The binder covered a patch of strands and neighboring loops on an archaeal cyclophilin TM1367-like domain-containing protein. Aromatic side chains stood out from the strands, while the loops supplied mostly smaller residues. The design, an 83-residue minibinder, laid its second helix across this surface.

Target sequence: MQIKIITDKFEFKAILDESQTAKAIYDSLPIKAKGFRWGGEIYFSIPIHVDYENPKEIVNKGDLAFWPQGDAFCIFFGKTPASLEKEIRPASAVNVFGRIEGSLDNLDLVKDGETISVERD

Starting binder: MEEIKKKILEELDKLEEEFEEEFERKGIKPPGKSKELKAHADLFLIKLMKAKIETGEEEMTEKSVKKIKKKIEKLKKGLKELQ

Folding the sequences together gives this model.
């Protein structure tokens, strides 16, 4: 399953895995929401809820994850304020469900409060 | 429901501000303590709740207002634990 994440100035392609979280998100597209920044994370509300699925407290650069506590779509591309040393740490456990393809460099240029759109590709 | 929506947003604005003031006062660093990490999660919930209400994604019904008020009470408890 392939998706497109659209910001004011950039477009990012991503591949979703075969998890129940990934399938539920894919089936709910398109999504449009106000995005927020938290260091090397972008997060925004989405209109679905899924329970924890193989939850992770540490993620990898480029991961897409779902935060069940807030029903949020999360994009991780660097250290968060919760990170120790080089780790990338969410505020609490998340379901990793996909990853960004290609360069992550432009993610750091996405502004806090910017509108984020997600579509099937 | 417009008056209730406005009061809820004002309450969330106040909570957001109080959490941020506590972060500055305490000089909160990367997580070595579960309370501080929980406080970041609470602040995320506040920001997400405000965004959903402001955009109309959260429909303001009697049922949803009741759920929102319960979440606000839990966030207030989280703030007290941070203080």
């Amino acid at each position: 399953m392939q998706i497109k994440i659209i910001t004011d100035k950039f477009e990012f392609k991503a591949i979703l895995d075969e998890s129940q979280t990934a399938k539920a998100i894919y089936d709910s597209l398109p999504i449009k929401a106000k995005g927020f920044r938290w260091g090397g994370e972008i997060y925004f509300s989405i209109p679905i809820h899924v329970d924890y699925e193989n939850p992770k407290e540490i993620v990898n650069k480029g991961d897409l994850a779902f935060w069940p506590q807030g029903d949020a779509f999360c994009i991780f591309f660097g250290k968060t304020p919760a990170s120790l040393e080089k780790e990338i740490r969410p505020a609490s456990a998340v379901n990793v469900f996909g990853r960004i393809e290609g360069s992550l460099d432009n993610l750091d240029l996405v502004k806090d409060g910017e509108t984020i759109s997600v579509e099937r590709d | 429901m417009e008056e209730i929506k406005k009061k809820i947003l004002e309450e969330l604005d106040k909570l957001e501000e109080e959490f941020e003031e506590e972060f500055e006062r305490k000089g909160i660093k990367p997580p070595g303590k579960s309370k501080e990490l929980k406080a970041h999660a609470d602040l995320f919930l506040i920001k997400l709740m405000k965004a959903k209400i402001e955009t109309g994604e959260e429909e303001m019904t009697e049922k949803s207002v009741k759920k929102i008020k319960k979440k606000i009470e839990k966030l207030k408890k989280g703030l007290k634990e941070l203080q």

None of these binders was made or assayed, so all structures and effects on binding are predictions.

In the starting model, binder Leu37, His40, Ala41, Phe44, Leu45, Lys47, Leu48, Ala51 and Lys52 formed the contacting face of the helix. In the loop before it, Pro30 and Pro31 rested on target Pro81 and Ala82. Each step was made on the best design up to that point, called the parent, and compared with it.

Step 1 combined F44I and L48A and scored far below the parent. Binder Phe44 had sat among target Trp38, Tyr43, Trp67 and Ala91. One turn along, Leu48 had been surrounded by target Phe36, Tyr43, Phe44, Ser45, Trp67 and Gly70. The variant could not be placed reliably. Shrinking both side chains probably left this aromatic surface poorly covered, although the share of each mutation was unknown.

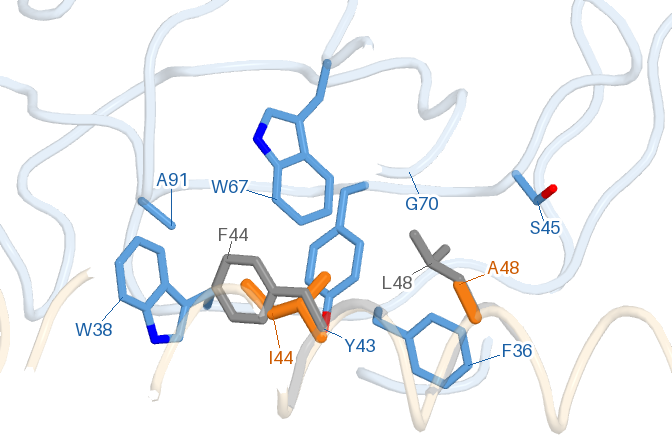
F44I and L48A laid onto the parent's pose, with old side chains in gray, new ones in orange and target residues, including Phe36, Trp38, Tyr43 and Trp67, in blue. Dashes in these pictures mark polar contacts in a single prediction; the text counts only contacts that most of the models share.

Step 2, H40W, scored about level with the parent and was not kept. The histidine had leaned on target Trp38, and tryptophan held that contact while also reaching target Pro81. There was evidently room for a larger ring, but the extra reach brought no clear benefit.

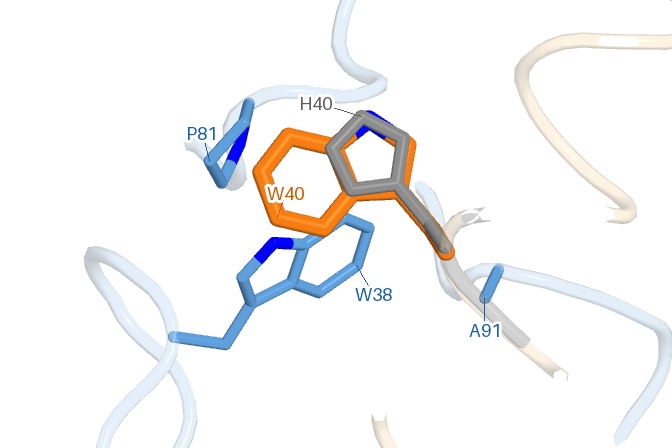
H40W beside target Trp38, Pro81 and Ala91.

With K47F in step 3, the binder was predicted to bind far more weakly. Its Lys47 had lain against target Phe36, and the variant had no dependable pose. Pairing two aromatic rings might seem attractive, but a flexible lysine can run its carbon chain along a ring in a space where a rigid phenyl group may not fit.

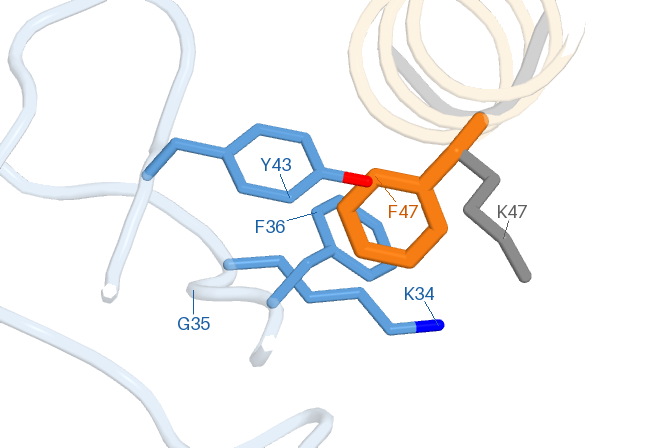
K47F laid onto the parent's pose, near target Lys34, Gly35, Phe36 and Tyr43.

Step 4 introduced L45D, and the modelled interface deteriorated. Binder Leu45 had covered part of target Trp67, whereas the aspartate variant's placement was uncertain. A short, charged side chain is costly to withdraw from water and would probably make a poor partner for the largely nonpolar indole ring.

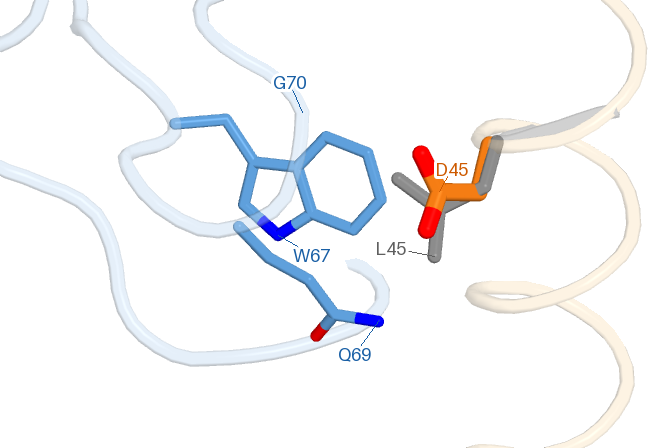
L45D with target Trp67, Gln69 and Gly70.

L48V and E57L, paired in step 5, scored below the parent. Binder Leu48 had reached into the target's aromatic cluster, while Glu57, in a binder loop, had only grazed target Lys32. No trustworthy pose emerged. Valine is shorter than leucine and less suited to a helix, which made it a plausible cause, but the two mutations were not separated.

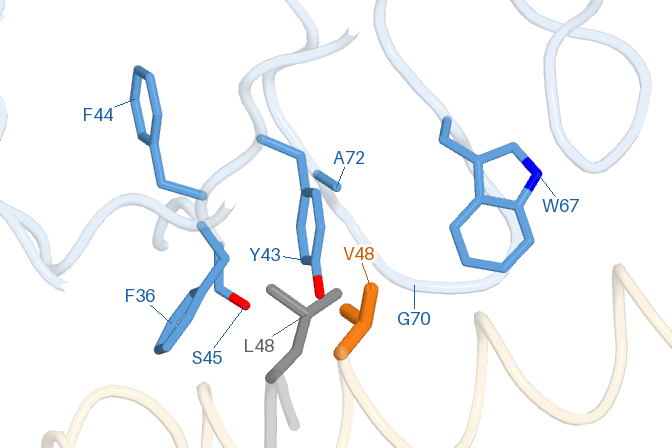
L48V among target Phe36, Tyr43, Phe44, Ser45 and Trp67.

In step 6, L48Y made the predicted binding much weaker. The leucine had occupied a hollow bounded by the target's aromatic residues, Ser45 and Gly70, and the tyrosine variant found no convincing position. Its long, flat ring and polar hydroxyl were probably more than that hollow could accommodate.

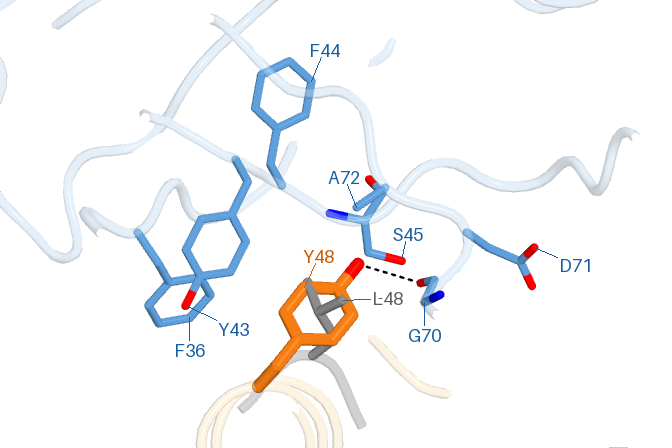
L48Y with target Phe36, Tyr43, Ser45, Gly70 and Asp71.

Step 7, L48K, scored far below the parent. Leucine's contacts with target Phe36, Tyr43 and Trp67 gave way to a complex too uncertain to interpret. Lysine has a nonpolar stem, but it lacks leucine's branching and would presumably have brought a charge into a sheltered site.

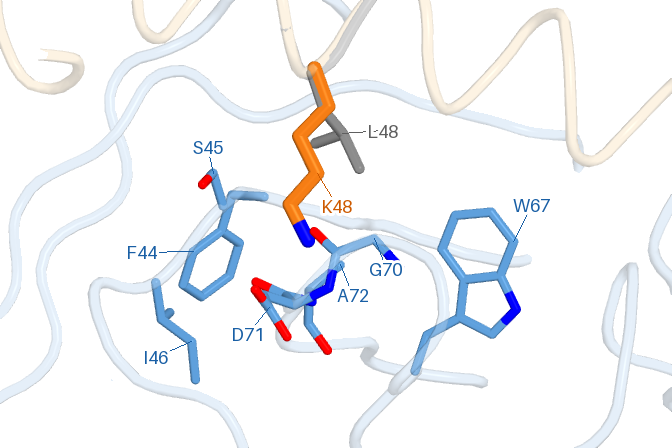
L48K laid onto the parent's pose, near target Ser45, Trp67, Gly70 and Asp71.

When step 8 brought in F44R and L48N, the modelled interface deteriorated sharply. Both original side chains had pressed against target Tyr43 and Trp67, and the variant could not be positioned with any certainty. Arginine and asparagine need hydrogen-bond partners when buried, and this surface probably offered too few. The starting design remained the parent.

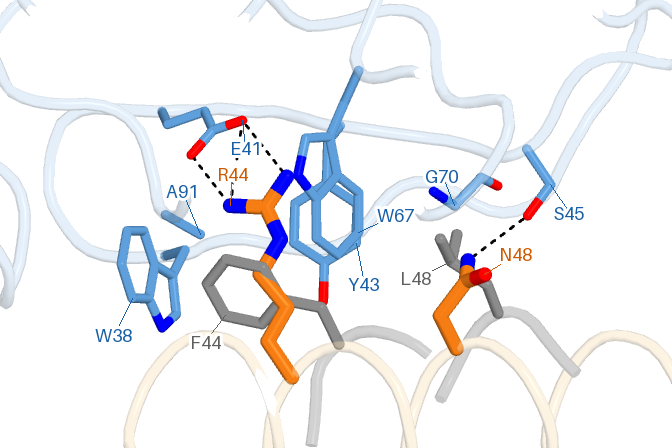
F44R and L48N with target Trp38, Glu41, Tyr43, Ser45 and Trp67.

Step 9, E57M, was predicted to bind more tightly and became the parent. Where glutamate had merely brushed target Lys32, methionine settled against target Ser45, Ile46 and Pro47. Its flexible, nonpolar chain seemed well matched to this edge of the site. The helix gained contacts too: binder Leu48 reached target Ala72 and formed a backbone hydrogen bond to target Ser45, and binder Lys52 made a salt bridge with target Asp71.

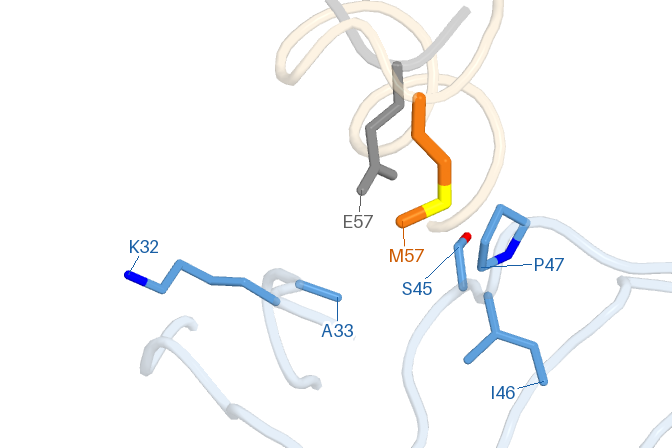
E57M beside target Lys32, Ser45, Ile46 and Pro47.

Step 10 joined L45S with M57E and scored below the parent, so Leu45 and Met57 stayed. Serine scarcely reached target Trp67, and the restored glutamate left target Ser45, Ile46 and Pro47 for a glancing contact with Lys32. The backbone hydrogen bond from binder Leu48 and the salt bridge from Lys52 also disappeared. Undoing the previous step could account for the decline, which left the cost of serine unclear.

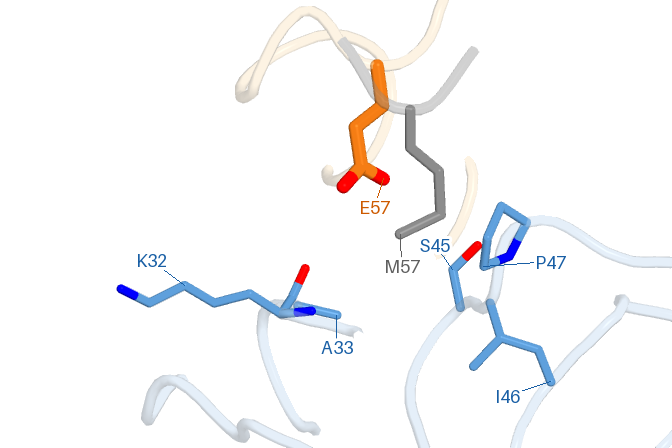
M57E near target Lys32, Ser45, Ile46 and Pro47.

F44V and L45P in step 11 gave a binder predicted to bind far more weakly. Valine still met target Trp38, Tyr43 and Trp67 but lost Ala91, and proline only skimmed Trp67. The binder shifted, its Ala41 moving from target Trp67 to Trp38 and its His40 leaving Trp38. Proline lacks the backbone NH that a helix needs, so distortion may have compounded the loss of the phenyl ring.

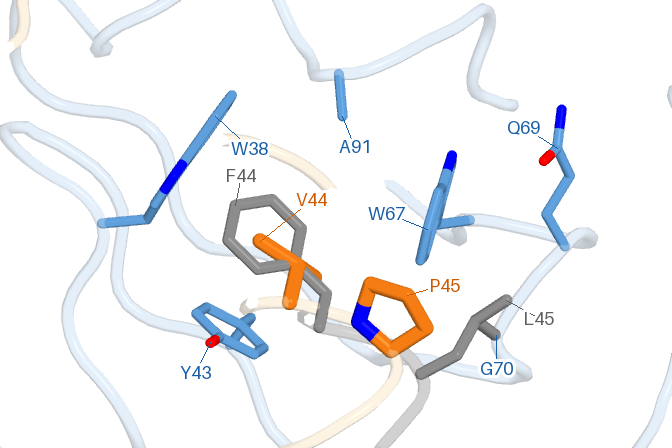
F44V and L45P with target Trp38, Tyr43, Trp67 and Ala91.

Step 12, G32Y, scored far above the parent and was carried forward. The glycine, in the loop before the binding helix, had made no lasting contact. Tyrosine lay against target Trp38 and Pro81, and its backbone formed a hydrogen bond with the backbone of Pro81. Target Trp38 also gained binder Leu37 as a partner and lost His40. The gain plausibly came from fastening a flexible binder loop to the target.

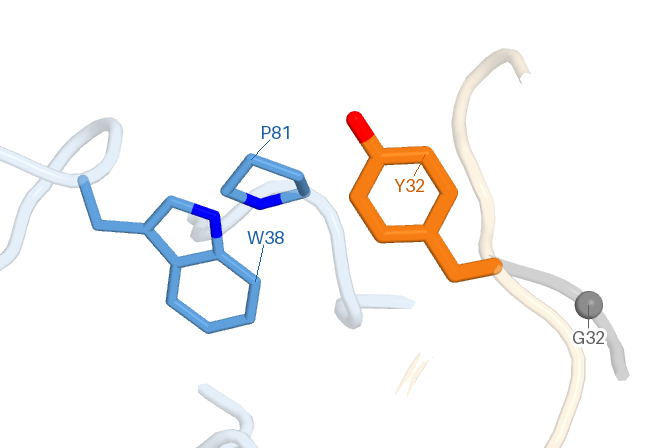
G32Y beside target Trp38 and Pro81.

In step 13, F44W and K52W caused the modelled interface to deteriorate greatly. Binder Trp44 retained the phenylalanine's partners and added target Glu41, but Trp52 made only faint contact with target Ser45 and Asp71, where lysine had rested on Ser45. Binder Leu45 came off target Trp67, while His40 regained target Trp38. The bulkier rings may have kept the helix from seating properly, though neither could be blamed alone.

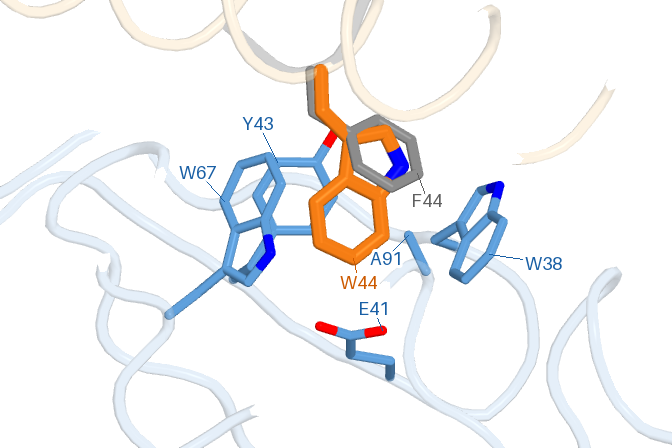
F44W among target Trp38, Glu41, Tyr43, Trp67 and Ala91.

Step 14 combined Y32I and K52R, and the modelled interface improved, so both entered the parent. Isoleucine gave up target Trp38 but preserved the contact and backbone hydrogen bond with Pro81, suggesting that an aromatic ring was unnecessary there. Arginine stayed on target Ser45 and added a hydrogen bond to the backbone of target Ile46, a natural role for its long, donor-rich side chain. Either mutation, or both, could have supplied the gain.

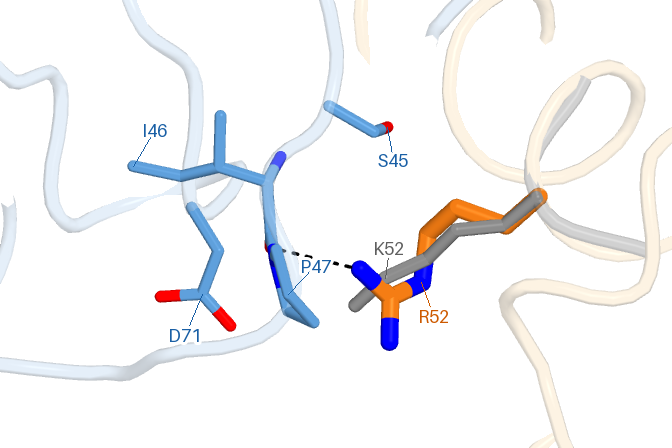
K52R with target Ser45, Ile46, Pro47 and Asp71.

A51F, in step 15, left predicted binding essentially unchanged and was not adopted. Alanine had touched target Lys34 and Phe36, whereas phenylalanine met target Ala33, Lys34 and Ser45. Elsewhere, binder Leu37 picked up target Ala91 and binder Leu45 lost target Trp67. The larger residue appeared to exchange one set of contacts for another of similar worth.

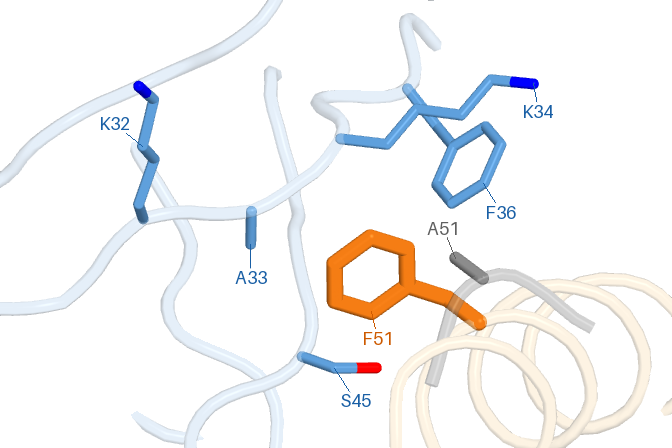
A51F near target Ala33, Lys34, Phe36 and Ser45.

Step 16 applied L48K to the current parent and scored far below it. Here leucine had contacted the target's aromatic cluster, Gly70 and Ala72, with its backbone bonded to target Ser45. As in step 7, the lysine variant had no reliable placement. The added contacts at either end of the helix apparently could not compensate for a charge at its center.

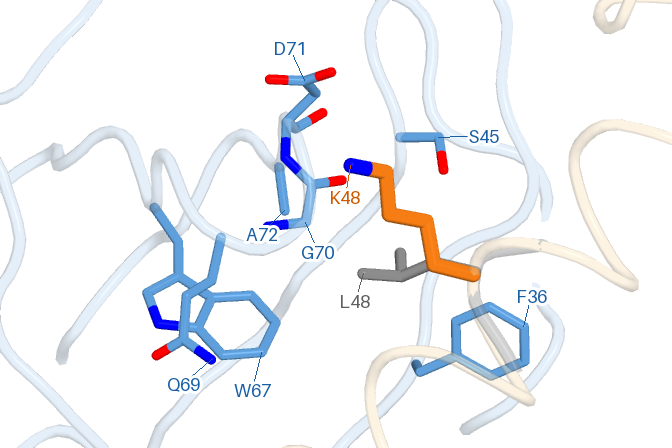
L48K laid onto the parent's pose, with target Phe36, Ser45, Trp67, Gly70 and Asp71.

With A41F and L48F in step 17, binding was predicted to be much weaker. Binder Ala41 and Leu48 had both lain against target Trp67, and no credible pose was found for their replacements. Both changes kept the surface nonpolar, so crowding at one or both positions was the likeliest explanation.

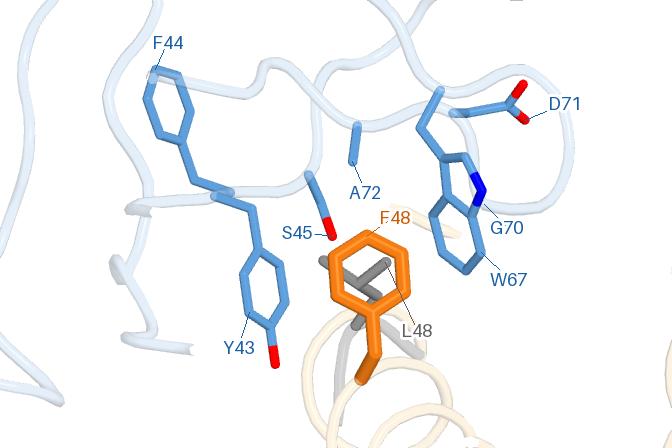
L48F among target Tyr43, Phe44, Ser45, Trp67 and Gly70.

Step 18, R52E, scored about the same as the parent, which kept its arginine. Glutamate remained against target Ser45 and formed a hydrogen bond to it, replacing arginine's bond to the backbone of target Ile46. Binder Leu48 lost its own backbone bond to Ser45. That a charge reversal mattered so little suggested that this position could use either of two polar arrangements.

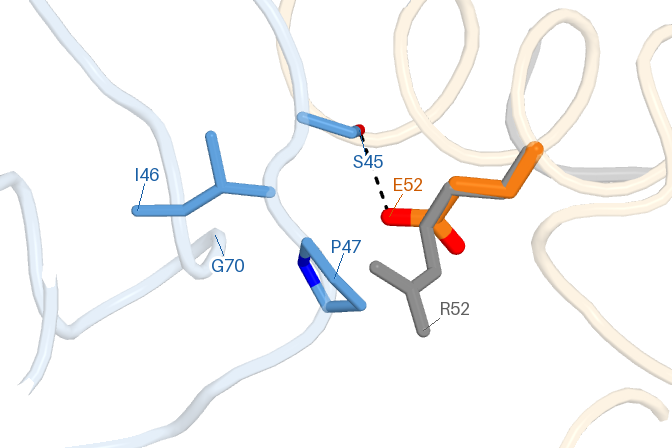
R52E beside target Ser45, Ile46, Pro47 and Gly70.

The best design overall came from step 14. It differed from the start by G32I, K52R and E57M, scored far above it, and had a confidently predicted interface.

Final binder: MEEIKKKILEELDKLEEEFEEEFERKGIKPPIKSKELKAHADLFLIKLMKARIETGMEEMTEKSVKKIKKKIEKLKKGLKELQ

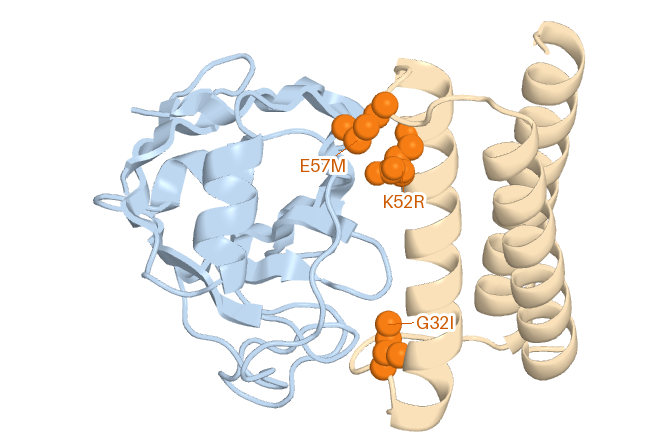
The whole final complex, with the target in pale blue, the binder in pale orange and the side chains that differ from the start as orange spheres.

The predictions favored a helix with a closely fitted nonpolar center over target Phe36, Trp38, Tyr43 and Trp67. Leucine was preferred at binder position 48, where tyrosine and lysine each did great harm alone and every paired replacement also scored lower. Phenylalanine appeared best at position 44, although it was only ever changed alongside another residue. Binder Ala41 and Leu45 completed the cover over target Trp67, and lysine at binder position 47 suited target Phe36 far better than phenylalanine did.

The predicted gains lay at the two ends of this helix. Binder position 32 favored a substantial, largely nonpolar residue, isoleucine or tyrosine, resting on target Pro81 with a hydrogen bond between the backbones. Position 57 favored methionine over glutamate against target Ser45, Ile46 and Pro47. Other binder positions were more permissive: 40 accepted tryptophan, 51 accepted phenylalanine, and 52 did about equally well with arginine or glutamate. The models argued against charge at positions 45 and 48 and, on the evidence of paired mutations, against proline within the helix and against shrinking or enlarging its central side chains.